# Mutating a minibinder against a Pezizales SET domain-containing protein

The target is a SET domain-containing protein from Pezizales.

Target sequence: MPALRPPPFEIRPLPSKGLGVIATAFIPTNTLLLVSSPLLLLFSPTGTTHTNPLSAARILTAYASLPPHLRAAYDALSAAPTEENRVLGVWKSNNFCLDDQGTVNAVFDLPSRLNHSCLGGENARWEWDAGVGVMRFWAERDIQEGEEITHCYHPDWRMGTKNRRIALQEEYDFFCECVVCLDPSEDP

Starting binder sequence: MVTVKKYTTKEGFPYLLVKLNGIVIIIDLEDGAEEVKYPLRNRTLIINLDKETLEPIEVKIIKDE

Here is the predicted structure of the unmutated complex.
Amino acid sequence: MPALRPPPFEIRPLPSKGLGVIATAFIPTNTLLLVSSPLLLLFSPTGTTHTNPLSAARILTAYASLPPHLRAAYDALSAAPTEENRVLGVWKSNNFCLDDQGTVNAVFDLPSRLNHSCLGGENARWEWDAGVGVMRFWAERDIQEGEEITHCYHPDWRMGTKNRRIALQEEYDFFCECVVCLDPSEDP
Amino acid sequence: MVTVKKYTTKEGFPYLLVKLNGIVIIIDLEDGAEEVKYPLRNRTLIINLDKETLEPIEVKIIKDE
């Protein structure tokens, strides 16, 4: 963790995408990019067998309990426009499902700033370390100075470009123009 | 410092709001639960509950084996 030096990336405006995370130096494959603790975390020990649809009350109660500086970080995240309550919109657009059984979901500050690329076009990956309670991102391949750092929001999807774009528009309010979506030969 | 408070959703589902080292954690509860364990770095947060009311009665952090 190069915590004593500036990170090799920064948040910049991007054409037609709003903000993105841009490499400010060459970053070799497998470089550790960031380590982040959650802002909010939901733990459902029984997993999908106990869970109801996420109740607004749980998220609103958690948000109201945040210290001011963490609440400010949460408030600065983008919110799904389909949710009238902004706090719920932030959760909808930014939560990560951290385990295969769906028992842990969380929202983060810096990880939430990375934009999406469909599987195969991304240059970063993440892992949740449950024993330590942090998320780590690594470079999946070499990243050139000036290149946007991206990860795949749904690496388990197996659908064509049209359906991926519909799903991404619904969940995150953007039209995907990543290299995978711009290559029509990649449709299943 | 760890703080723990029990809540219930309007649909009747009990949960805990846990504040630990600046992190806010929501933990869903089942009826009759007596203990919740949440992993930490080389430690486990244990919350003991009254099995009838689901109110937290003891909160401790123990070192993992």

Every structure and binding outcome here comes from prediction rather than measurement.

## V24Y, E30L, L40S and R41I

In the starting binder, our baseline, V24 pairs its backbone with target L41 and nestles against target L40, A62, S65 and L66. Binder E30 hydrogen-bonds to target T46, while the binder's L40 grazes target G131 and its R41 rests on target V132. Do these four mutations weaken predicted binding?

Yes, and the mutant has no reliable pose. Tyrosine may be too large for valine's niche, though any of the four could contribute.

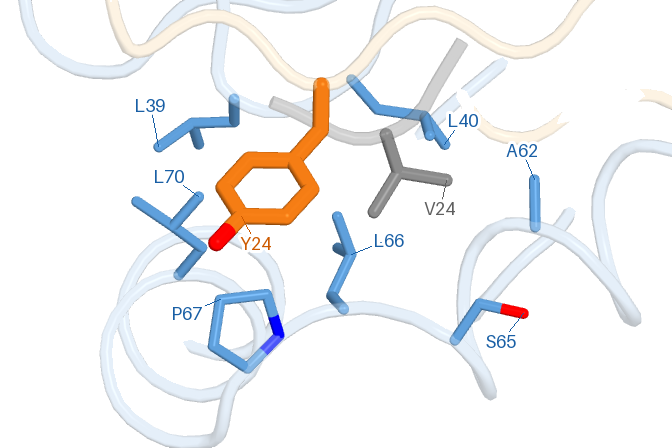
V24Y near target L40, A62, S65 and L66, with the old side chain gray, the new one orange and target residues blue. Dashes in these pictures mark polar contacts in a single prediction; a bond that most other predictions lack is treated as absent in the text.

## F13N, I27N, D28Y and L40N

Binder I27 lies against target F43 and P45. D28 hydrogen-bonds to target F43 and S44 and forms a salt bridge with target R58. The binder's F13 has no steady contact, and its L40 hardly any. Which way does predicted binding move?

Sharply downward, with no dependable pose. Removing the aspartate's charge along with three hydrophobic side chains probably costs both contacts and fold stability.

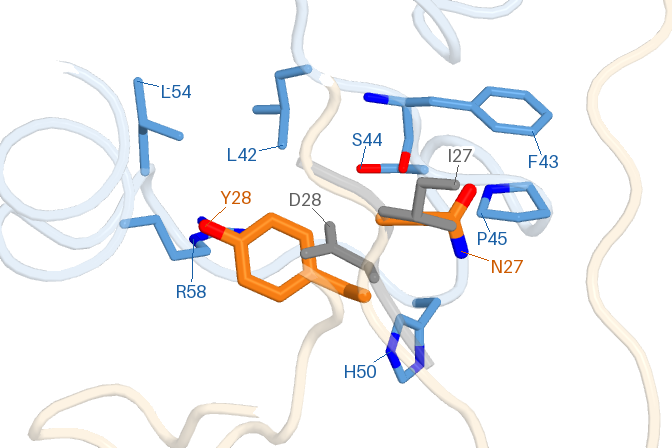
D28Y and I27N, laid onto the baseline pose, near target F43, S44, P45 and R58.

## I26W and L40N

Binder I26, on the third strand, makes backbone hydrogen bonds with target L41 and F43 and fits against target L42, R58 and A62. Binder L40 only skims the target. Does this pair hurt or help predicted binding?

It hurts, and the pose becomes uncertain. Tryptophan may crowd the space between the target's strand and helix, but L40N could also be responsible.

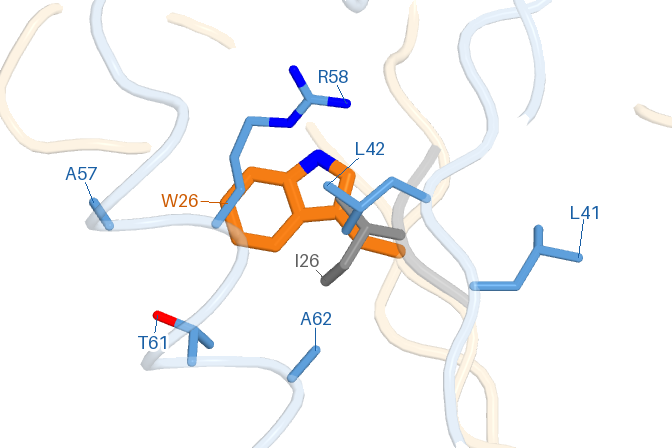
I26W among target L41, L42, R58 and A62.

## I23L and L40I

Binder I23, on the third strand, brushes target S37 and P38, and binder L40, on the fourth, brushes target G131. How does predicted affinity change when each becomes its isomer?

It rises, and this mutant becomes the baseline. Binder L23 now sits against target P38, I40 lightly touches target A130 and G131, and N42 gains a backbone hydrogen bond to target G131. The altered branching seems to improve the fit, though neither mutation can be credited alone.

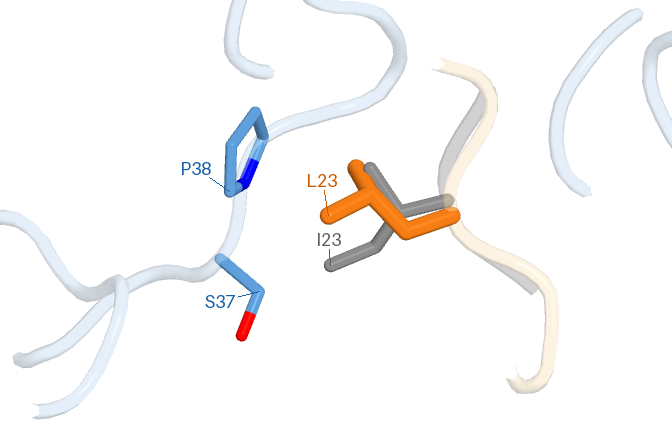
I23L beside target S37 and P38.

## Y38F

Binder Y38, on the fourth strand, leans on target L41 and F43. Is the binder predicted to be weaker without its hydroxyl?

Stronger, in fact, so Y38F is carried forward. Binder F38 keeps both contacts, and nearby I40 now reaches target G133. This hydrophobic patch likely prefers a plain ring, since a hydroxyl is costly to bury without a partner.

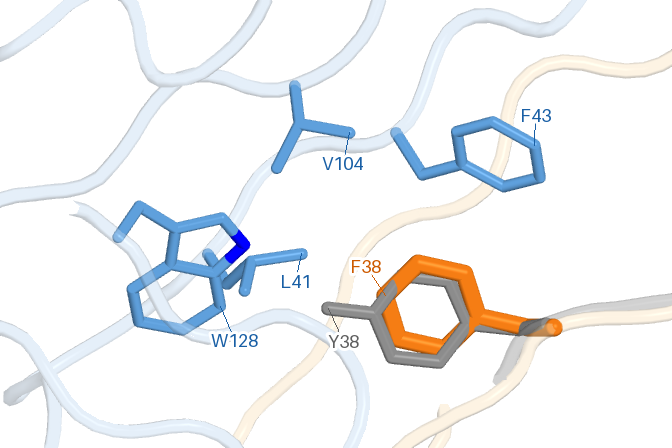
Y38F near target L41, F43, V104 and W128.

## D28N and I40L

Binder D28 pairs its charge with target R58, and I40 now rests on target W128 and G133. In which direction do these mutations take predicted binding?

Downward. Binder N28 still hydrogen-bonds to target F43 and S44 and adds a hydrogen bond to target R58, but a neutral amide cannot make the salt bridge. Binder L40 keeps only glancing contacts. Either loss may outweigh the contact that binder I27 regains with target P45.

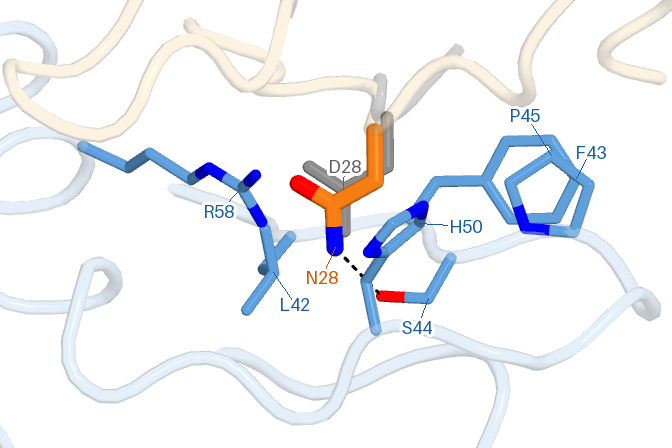
D28N near target F43, S44 and R58.

## K19R, L23Q, V36A and K37M

Binder L23 covers target P38, K19 grazes target S65, and V36 and K37 graze target F43. Do the mutations help or hurt in the prediction?

They hurt badly. Binder R19 hydrogen-bonds to the backbone of target S65, and R41 meets target V132. However, Q23 scarcely reaches target P38, A36 has no steady contact, and I40 slips off target G133. The lost hydrophobic packing probably matters more than the gains.

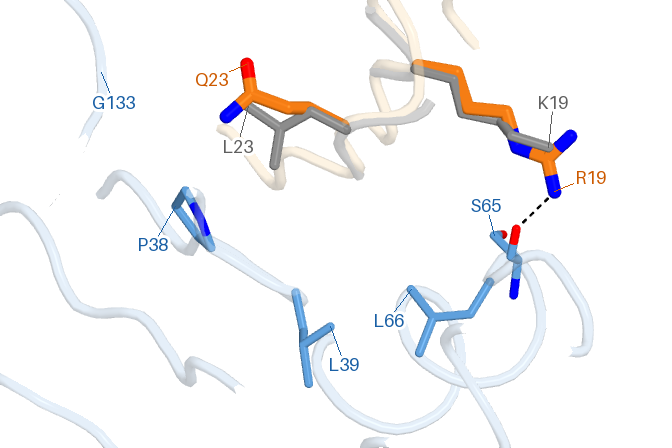
K19R and L23Q near target P38, S65 and G133.

## I27W and I40V

Binder I27 contacts target F43, and I40 contacts target W128 and G133. What happens to predicted affinity?

It falls steeply. Binder W27 stays on target F43, but V40 merely brushes target V132. Elsewhere, binder I25 gains contact with target L41 and F43, while Y15 loses its packing against target T61. Valine may be too short, or tryptophan may shift the binder.

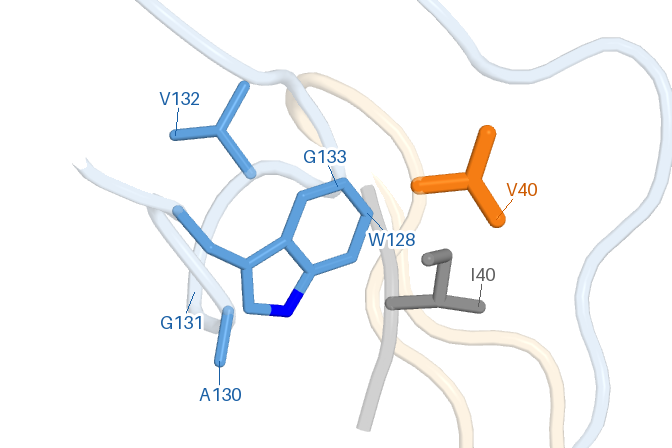
I40V near target W128, V132 and G133.

## K5R

Binder K5, on the first strand, makes no steady contact with the target. Does arginine there give a weaker predicted binder?

No, just a roughly equivalent one, and the baseline stays. R5 also finds no partner, as might be expected of a charge-preserving swap away from the interface.

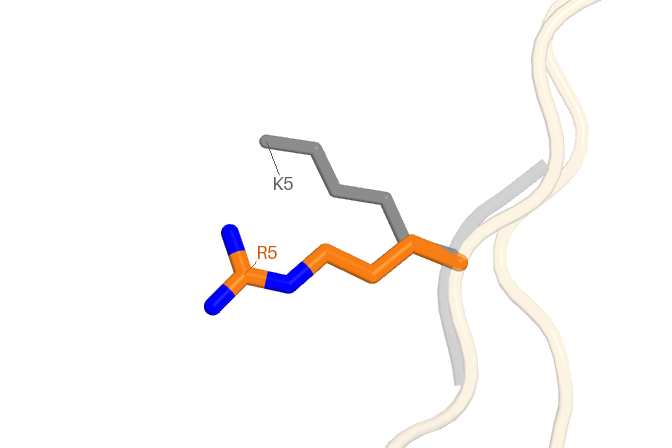
K5R, with no target residue close enough to draw.

## L17A

Binder L17, on the second strand, lies against S65 in the target's helix. Where does predicted binding go with alanine?

Down. Binder A17 only just touches target T61, suggesting that a methyl group cannot span the gap to the helix.

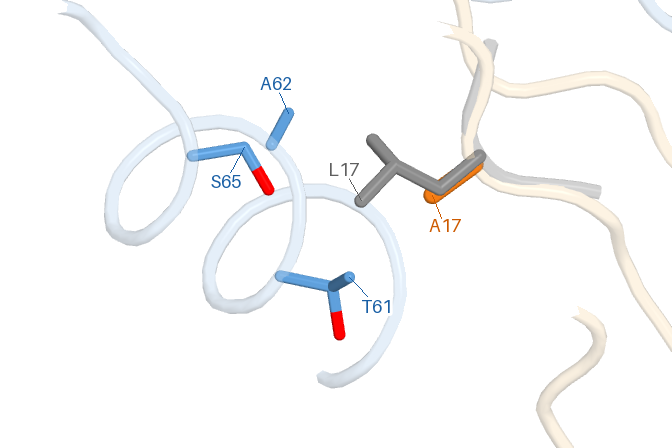
L17A near target T61, A62 and S65.

## F13I, L17Y, I26P and R41M

In this baseline, binder F13 touches target L54 and L17 touches target S65. The backbone of I26 bonds to target L41 and F43, and that of R41 to target G131 and V132. Is this set predicted to hurt or help?

It hurts greatly, leaving no trustworthy pose. I26P is the leading suspect among the four, because proline lacks the amide hydrogen needed for strand pairing.

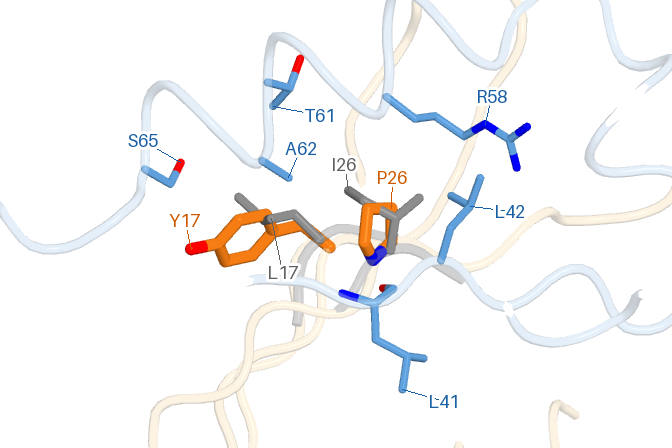
I26P and L17Y near target L41, L42, R58 and S65.

## E11K, E30K, P39K and R41F

Binder E11 rests on target L54 and E30 on target T46. P39 skims target A130, and the backbone of R41 bonds to target G131 and V132. How does predicted affinity respond?

It rises, and all four mutations enter the baseline. Binder F41 lies across target V132 and G133, with backbone hydrogen bonds to target A130 and G131, and N42 settles against target G131. Binder K30 still contacts target T46, while K11 and K39 touch the target only lightly. A ring covering this small, nonpolar turn is a plausible reason, but its effect is not isolated.

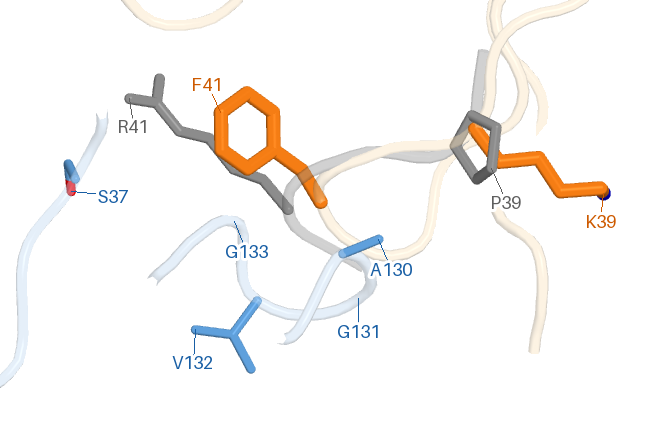
R41F and P39K near target A130, G131, V132 and G133.

## Y7T, F38Y, I40W and F41N

Binder Y7 meets target T61, and F38 meets target L41 and F43. I40 and F41 together cover target W128, V132 and G133. Is the mutant a weaker binder in the model?

Yes, much weaker, and it cannot be placed with confidence. F38Y undoes an earlier gain, while tryptophan may overfill its site and threonine and asparagine offer less hydrophobic surface.

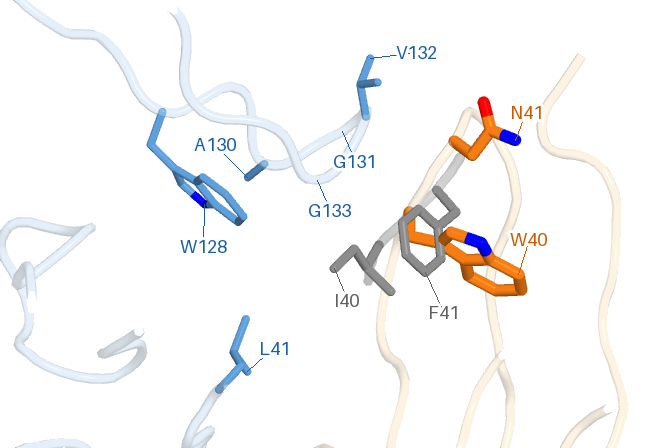
F41N and I40W near target W128, V132 and G133.

## V24K

Binder V24 pairs with target L41 and tucks against target A62 and L66. Which way does lysine move predicted binding?

Far downward, with no reliable pose. A long, charged side chain likely cannot be buried in this tight hydrophobic niche. Size could also explain the earlier V24Y mutant.

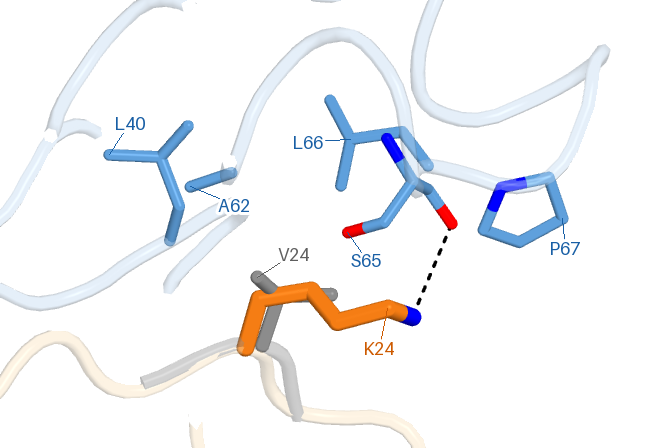
V24K near target L40, A62, S65 and L66.

## F13Y, I40V, F41M and N42Q

Binder F13 contacts target L54, while I40, F41 and N42 hold the target's hairpin from W128 to G133. Do these mutations hurt or help modelled binding?

They hurt considerably. Binder Y13 retains its contact, and Q42 keeps the bond to target G131 while shifting onto target V132. But V40 hardly touches the hairpin, and M41 keeps only a backbone bond to target G131. Thinner coverage of the hairpin is the likely cause.

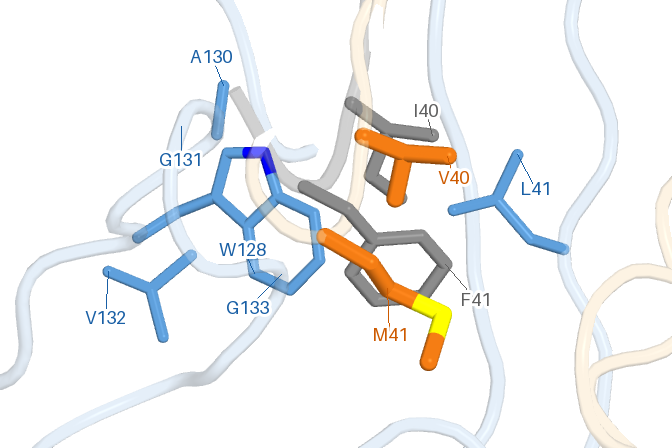
F41M and I40V near target W128, G131, V132 and G133.

## Y7F, K19V, L23E and K37L

Binder Y7 sits on target T61 and L23 on target P38. K19 and K37 brush target S65 and F43, respectively. What becomes of predicted affinity?

It drops sharply. Binder F7 and L37 behave much as before, V19 loses contact, and E23 only grazes target S37 and P38. Binder Y15 gains a hydrogen bond to target A57, and K30 reaches target P45, without compensating. As with L23Q, a polar side chain may suit the target's proline poorly.

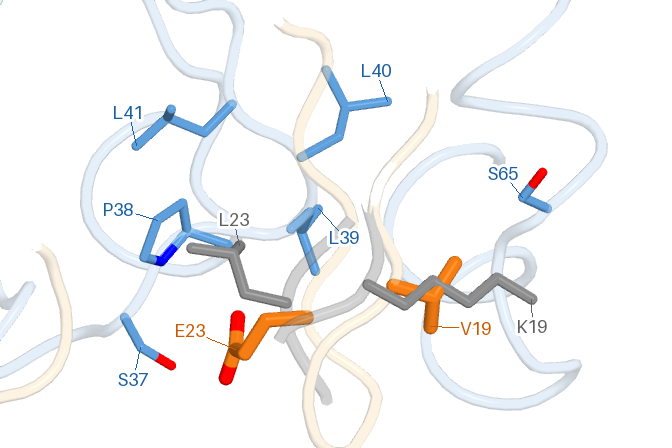
L23E and K19V near target S37, P38 and S65.

## Y15Q, L23I, D28E and F38Y

Binder Y15 lies on target R58 and T61 and hydrogen-bonds to the latter. L23 touches target P38, D28 pairs with target R58, and F38 covers target L41 and F43. Does predicted binding weaken?

Yes, by a lot. Binder E28 preserves the salt bridge, and I23 and Y38 keep their partners, but Q15 loses both the hydrogen bond and target R58. Binder V24, I26 and K30 also lose contact with target A62, R58 and T46, respectively. A looser hold on the helix probably adds to the cost of F38Y.

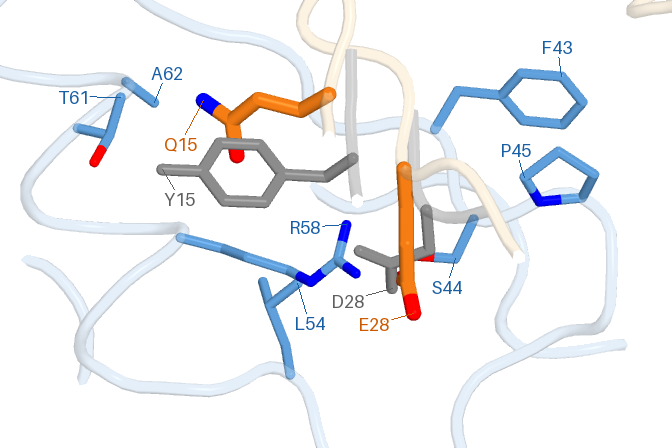
D28E and Y15Q near target S44, R58 and T61.

## Y15E, K37W, F38Q and I40L

Binder Y15 holds target R58 and T61, and K37 skims target F43. F38 covers target L41 and F43, and I40 meets target W128 and G133. Which way does predicted binding shift?

Steeply downward, and no dependable pose emerges. Exchanging two interface rings for polar side chains plausibly weakens both flanks, although the four effects cannot be separated.

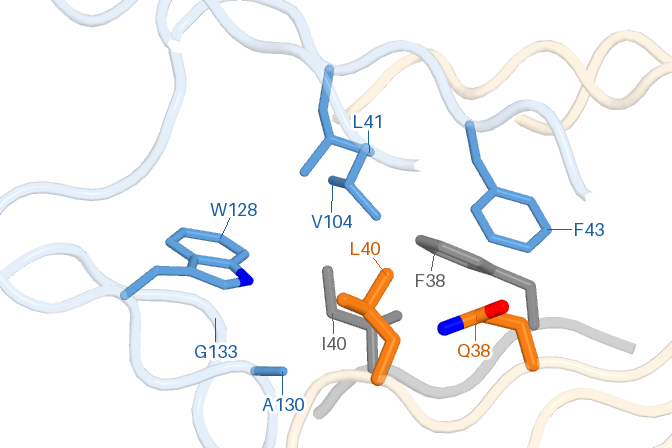
I40L and F38Q near target L41, F43, W128 and G133.

## What this target wants from a binder

The best design carries E11K, I23L, E30K, Y38F, P39K, L40I and R41F. It is predicted to bind far better than the start, with a confidently modelled interface.

Final binder sequence: MVTVKKYTTKKGFPYLLVKLNGLVIIIDLKDGAEEVKFKIFNRTLIINLDKETLEPIEVKIIKDE

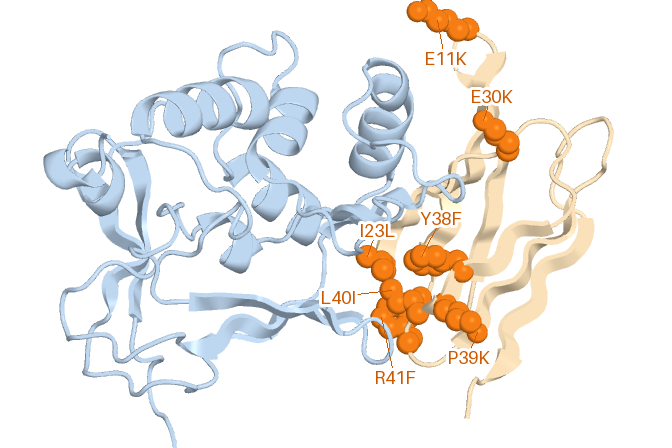
The final complex, with the target pale blue, the binder pale orange and side chains that differ from the start as orange spheres.

The predictions favor a binder strand that pairs with target L41 and F43 through positions 24, 26 and 28. They favor compact hydrophobic side chains at binder 24 and 26, and aspartate at 28 facing target R58. Along the target's helix, the preferred binder keeps aromatic rings at 7, 13 and 15 and leucine at 17, with another leucine at 23 over target P38. Binder F38 covers the target's strand, while I40, F41 and N42 hold its hairpin.

Single mutations give the firmest predicted warnings: avoid lysine at binder 24, alanine at 17 and tyrosine at 38. Combined mutations argue more tentatively against proline or tryptophan at 26, polar side chains at 23, loss of the charge at 28, and smaller side chains at 40 and 41.